A binder to this site on the DNA-binding response OmpR family regulator from Mucilaginibacter faced a mixed chemical problem. A helix and its neighbouring strands and loops set acidic and basic groups among small nonpolar patches, so covering those patches meant also finding partners for polar atoms stripped of water. All structures and binding outcomes described here were computed rather than measured.

Target sequence: MKRVLILDNDPGVLDVMQEALSYEGFDVVGVEEANNLDALIADYQPHLLMMDFALNGTDGGKLCQQLKTNAKTSRLPIIIISAYSNKGFVPGSYGCNDFITKPFDLYDLIARIKVLVGQVIEKPMGFGERPDAM

Starting antibody Fv: VH: QVQLVQSGAEVKKPGASVKVSCKASGYTDTYHTFHWVRQAPGQGLEWMGRILVEVNHIKYAPRLQDRVTMTRDTSTSTVYMELSSLRSEDTAVYYCARWDLTLDSSTVYWGQGTTVTVSS VL: DVVMTQSPLSLPVTLGQPASISCKSSQSLLNIYGDNNLNWFQQRPGQSPRRLIYEASNRDSGVPDRFSGSGSGTDFTLKISRVEAEDVGVYYCMQTLHTPHTFGQGTRLEIK

The predicted pose of the binder on its target:
């Protein structure tokens, strides 16, 4: 069973995501704060981290960059979730493996998670929602 | 520096329940996982389950999941394991073990064990 | 469940000589981070278990350097370069990648 860790300060988002991913056969842990994220990653050993860009006390882009530059965690797939309006968000930065804008399609999100954890490749077009210079 | 103190030995009849406590003393850090492991007389170690305390995320051994309950009380730094519908084959020493992991380090502390005897 | 198979189950050793214990897993213990989730424990008579090795090859603090672990994936080995009298006990391997976590049967080390 693949393990998904979700970092989002909105408990309603966490509840919805945990239910949806559990229905799809994932084990899921959600946290509102990044206070002990390193210890949680070491203990839970997630196959994927989903994190909101807008976090209390830090931004998710900087956190992603830190995880990707640490040899102990650099292999962990990371999806950043952001509203278009978040200040300082630059799509394609931070080293994340994928990026999703709010509001998002739940089926699209699940498909992207499955690709990143190596389950099923349904559509490689998940990056088609990435903002381009066009 | 961390010590785990378990509740005392118990003698139970078949069909009863037992609740074993495991209290951490000393410096208690931010994140940790408790495992429960039992050992029947003359036998090897059997993993019963674990609780990620900060997030209350619990996994049980499938053979025991219908009879075991693990809980926590973060205010007292205590975790509990309750085993119901006891049978003679549940006679064992029950250990708690605390795993303190970071990306750079790993430490395991063990309780002293709690002997549970199930006899008619 | 992942089956952990230890050999030998009984290991009589002459004091001062090396000892070697094999542990084989029915599934790979290598996680996505490149770490092997294999631990070695020692249980001396009448005591709680004590971890010796984590991540297949890292010694716990306070464990003598005569203990070493090696291996990857499914095949792992614990070695004691020179057995001492205090090494008497039962040695267990344990995998912590797959749920349920599982132990080997144990290897009883005795001085002959």

Binder residues carry HC for heavy chain or LC for light chain, and unprefixed residues belong to the target. Numbering is sequential along each chain. Each trial was compared with the template, the best design up to that point.

## Trial 1: HC H57->N

Modelled with the target, the HC H57->N variant was seemingly a far weaker binder. The histidine, in CDR-H2, had hydrogen-bonded to D27 while resting against V29. The variant could not be placed reliably, but a plausible reading is that the smaller amide could not do both jobs of the ring.

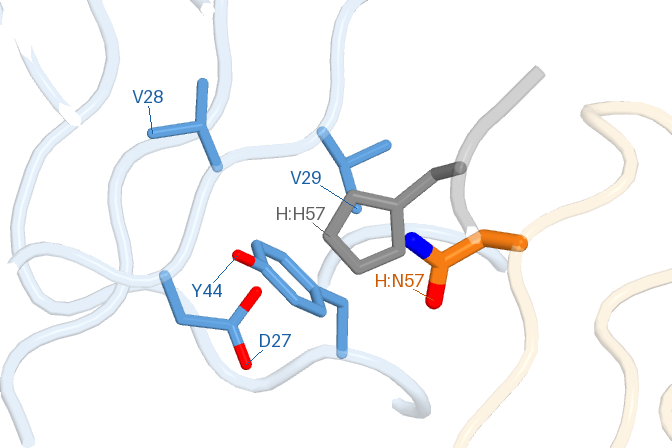
HC H57->N, with the old side chain in gray, the new one in orange and target D27, V29 and Y44 in blue. Only one of the repeated predictions is pictured each time, with dashes for its possible hydrogen bonds; some don't hold up in repeat predictions, and the text doesn't count them.

## Trial 2: HC T33->L

Modelling suggested that, upon HC T33->L, the binder lost much of its affinity. This CDR-H1 threonine had hydrogen-bonded to D43 on the helix. No dependable complex emerged, perhaps because leucine added bulk beside the carboxylate while removing its hydroxyl partner.

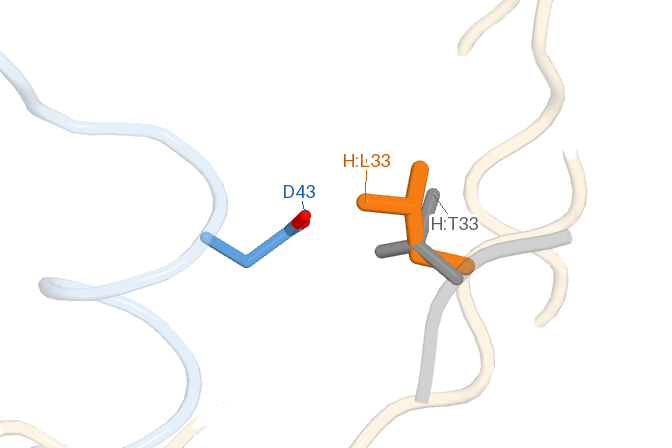
HC T33->L beside target D43.

## Trial 3: HC L103->R

HC L103->R, within CDR-H3, was predicted to disfavor binding. Leucine had lain against D38, A42, K72 and T73, whereas arginine touched only D38, forming a salt bridge with it. HC L101 also lost A42. The ion pair and small gains elsewhere apparently did not repay the lost packing.

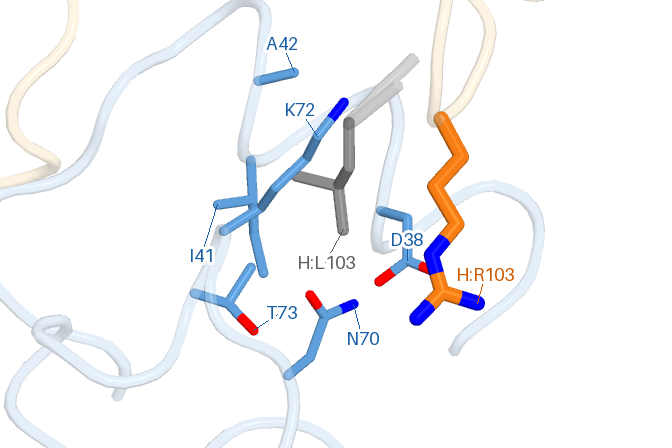
HC L103->R among target D38, A42, K72 and T73.

## Trial 4: HC L103->A

With HC L103->A, the modelled binder held the target far less firmly. Its placement was too uncertain to reveal new contacts, but a lone methyl group probably could not span the space between the helix and the loop carrying K72.

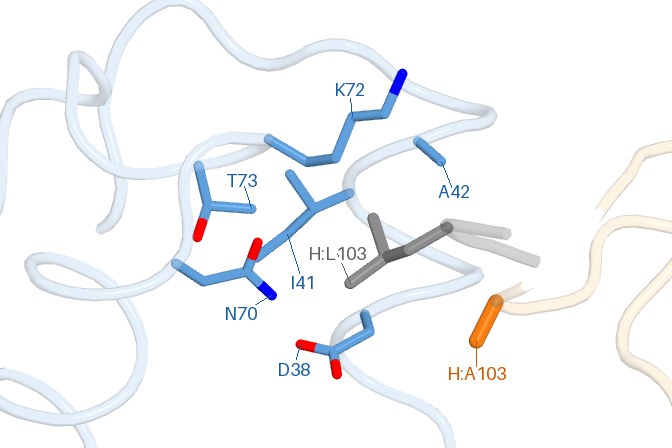
HC L103->A near target D38, A42, K72 and T73.

## Trial 5: HC V55->I

When HC V55->I was made in CDR-H2, predicted binding went down sharply. Both side chains touched V29. HC L52 lost its contact with Y44, although other contacts appeared, including a salt bridge from LC D35 to K72. These shifts did not clearly explain so large a drop.

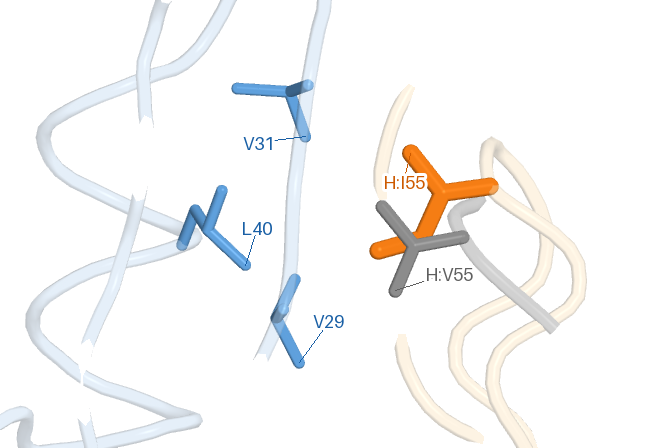
HC V55->I beside target V29, V31 and L40.

## Trial 6: HC L103->V

The HC L103->V variant appeared in the model to be a much weaker binder. It gave no trustworthy arrangement on the target. Valine is nonpolar like leucine but a carbon smaller, suggesting that this position needed reach as well as hydrophobicity.

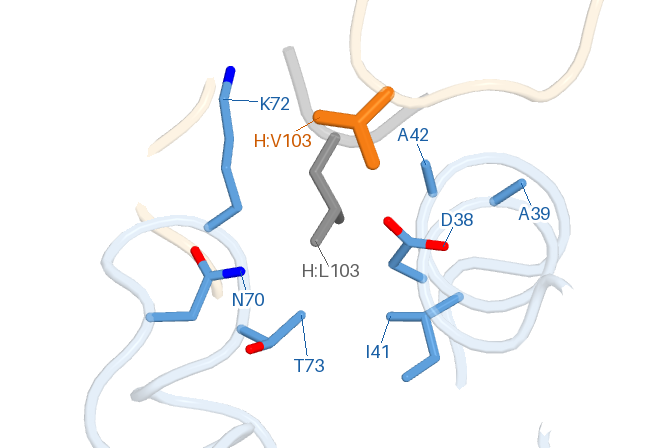
HC L103->V among target D38, A42, K72 and T73.

## Trial 7: HC Y31->R

Modelling indicated that the binder roughly retained its affinity after HC Y31->R, in CDR-H1. Tyrosine had covered N36, A39, L40 and D43; arginine kept only N36, while LC Y33 picked up I41. The ring's broad coverage thus seemed dispensable. The starting design remained the template.

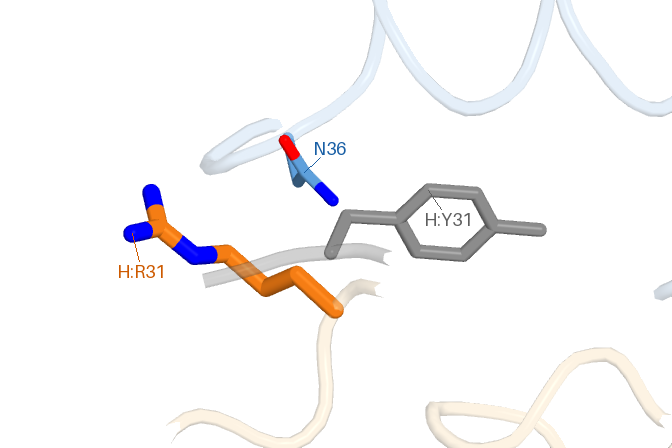
HC Y31->R near target N36, with the old binder laid onto the new pose.

## Trial 8: HC L101->F

HC L101->F, within CDR-H3, favored binding in the prediction and entered the template. Phenylalanine kept leucine's contacts with A42 and D43 and extended to A39. Alanines leave a helix face shallow, which may have suited a flat ring. Elsewhere, HC Y31 gained a hydrogen bond to D43, and the backbones of LC T96 and LC L97 bonded to Q45 and R3 respectively, while HC L103 lost A42.

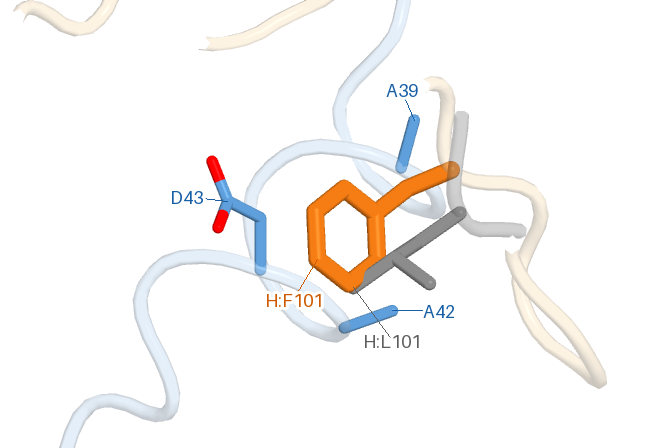
HC L101->F beside target A39, A42 and D43.

## Trial 9: HC E54->Y, HC L103->E and LC I32->W

With HC E54->Y, HC L103->E and LC I32->W together, the binder was expected to hold the target far less firmly. Previously, HC E54 had hydrogen-bonded to N36, HC L103 had touched D38 and K72, and LC I32, in CDR-L1, had nestled against H47 and L76. The new complex was too uncertain to interpret. Repulsion from D38, a lost hydrogen bond or crowding by tryptophan were all possible, and no single change could be blamed.

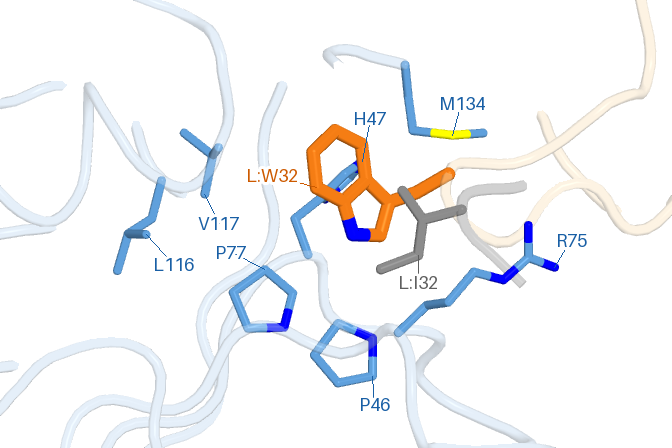
LC I32->W near target P46, H47, R75 and P77.

## Trial 10: LC H98->E

Once LC H98->E was made in CDR-L3, computed binding went up, and the change was carried forward. Histidine had made no lasting contact, whereas glutamate formed a salt bridge with R3. The backbone hydrogen bonds from LC T96 and LC L97 disappeared, so the charge pairing seemed to outweigh them.

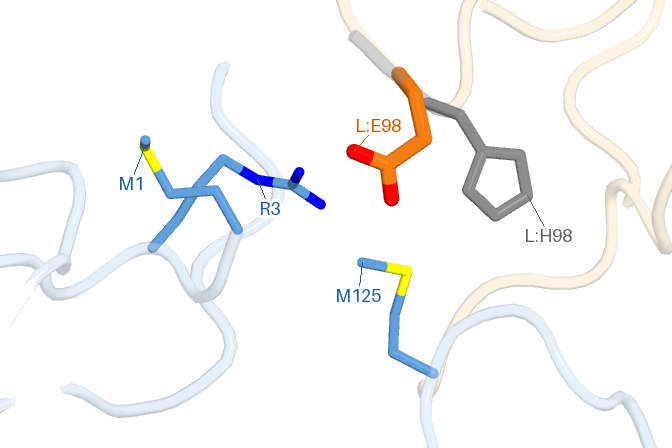
LC H98->E beside target M1, R3 and M125.

## Trial 11: LC Y33->I

The LC Y33->I variant, modelled in the complex, looked like a weaker binder. This CDR-L1 tyrosine had leaned on Q45 and L76 and hydrogen-bonded to the backbone of P46. Isoleucine, lacking both ring and hydroxyl, touched K72 instead. A new salt bridge from LC D35 to K72 apparently failed to compensate.

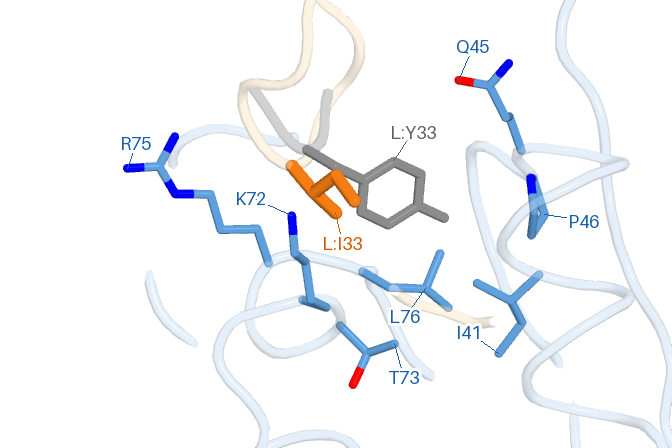
LC Y33->I among target Q45, P46, K72 and L76.

## Trial 12: LC S28->Y

Upon LC S28->Y, the calculations suggested, the binder kept about the same affinity. Neither residue at this CDR-L1 position engaged the target steadily, although LC I32 gained a contact with V120. The change was not kept.

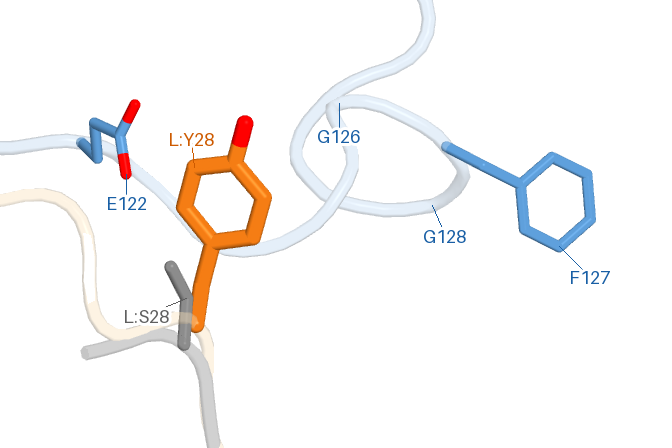
LC S28->Y with target E122, G126, F127 and G128.

## Trial 13: HC D104->I

HC D104->I, within CDR-H3, had an essentially neutral influence on predicted binding. Aspartate had only grazed K72, and isoleucine settled against it. Better packing may have merely offset the loss of a negative charge near lysine. The template kept its aspartate.

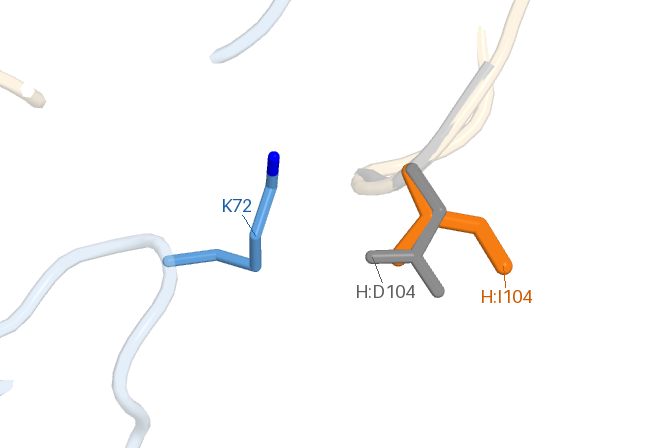
HC D104->I beside target K72.

## Trial 14: HC L52->M, HC F101->Y and HC L103->I

With HC L52->M, HC F101->Y and HC L103->I, the modelled binder held the target more firmly, and all three entered the template. Methionine, in CDR-H2, preserved the contact with Y44. Tyrosine still covered A39, A42 and D43 and added a hydrogen bond to D43. Isoleucine retained D38 and K72 but not T73. The added bond offered a plausible explanation, but none of these changes was tested alone.

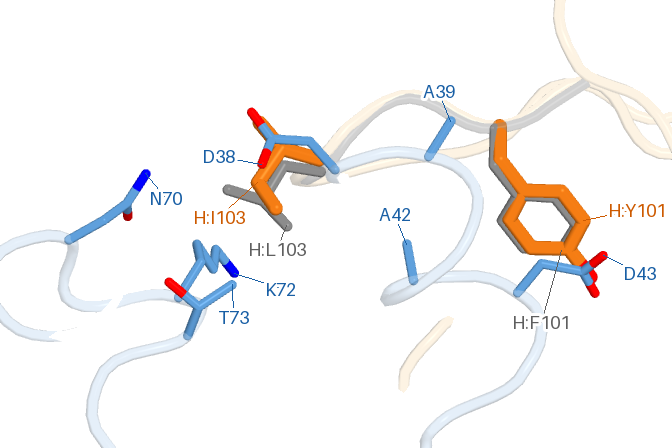
HC L103->I and HC F101->Y with target D38, A39, A42, D43 and K72.

## Trial 15: LC L97->Y

When LC L97->Y was made in CDR-L3, predicted binding more or less stayed put. Leucine had just brushed R3 and Q45. The tyrosine's backbone hydrogen-bonded to R3, but LC E98 lost its salt bridge there, seemingly an even trade. The template was unchanged.

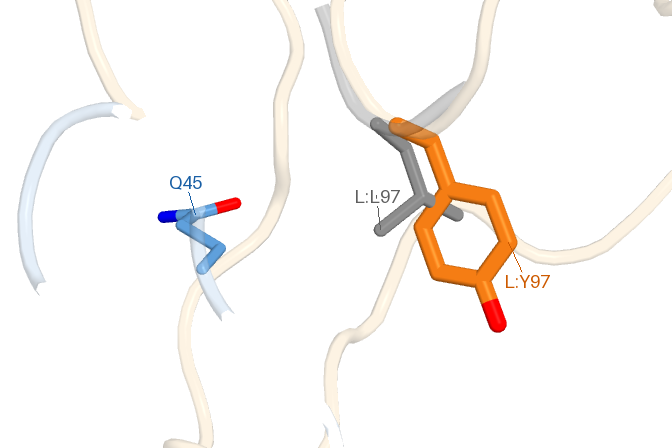
LC L97->Y near target Q45.

## What the predictions favored

The best design came from trial 14 and was predicted to bind far better than the start. It carried HC L52->M, HC L101->Y (by way of phenylalanine), HC L103->I and LC H98->E.

Final sequence: VH: QVQLVQSGAEVKKPGASVKVSCKASGYTDTYHTFHWVRQAPGQGLEWMGRIMVEVNHIKYAPRLQDRVTMTRDTSTSTVYMELSSLRSEDTAVYYCARWDYTIDSSTVYWGQGTTVTVSS VL: DVVMTQSPLSLPVTLGQPASISCKSSQSLLNIYGDNNLNWFQQRPGQSPRRLIYEASNRDSGVPDRFSGSGSGTDFTLKISRVEAEDVGVYYCMQTLETPHTFGQGTRLEIK

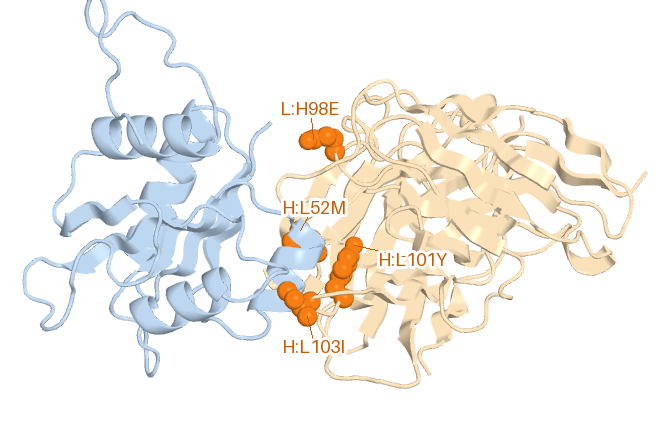
The final complex, with the target in pale blue, the binder in pale orange and side chains that differ from the start as orange spheres.

Along the helix, the predictions favored an aromatic ring at HC 101 over A39, A42 and D43, the small hydrogen-bonding HC T33 facing D43, and a nonpolar side chain of leucine or isoleucine size at HC 103, between D38 and K72. Leucine or methionine at HC 52 covered Y44. On the adjacent strand, they favored keeping HC H57 against D27 and V29, and HC V55 against V29. In the light chain, they favored an acid at LC 98 to pair with R3, and tyrosine at LC 33 to reach the backbone of P46.

HC 31, HC 104, LC 28 and LC 97 tolerated the changes tried, without benefit. The predictions argued against shrinking or charging HC 103, enlarging HC V55, or giving up the hydrogen-bonding side chains of HC T33, HC H57 and LC Y33. A new salt bridge appeared to help when it came from an idle position, but not when it came at the cost of existing packing.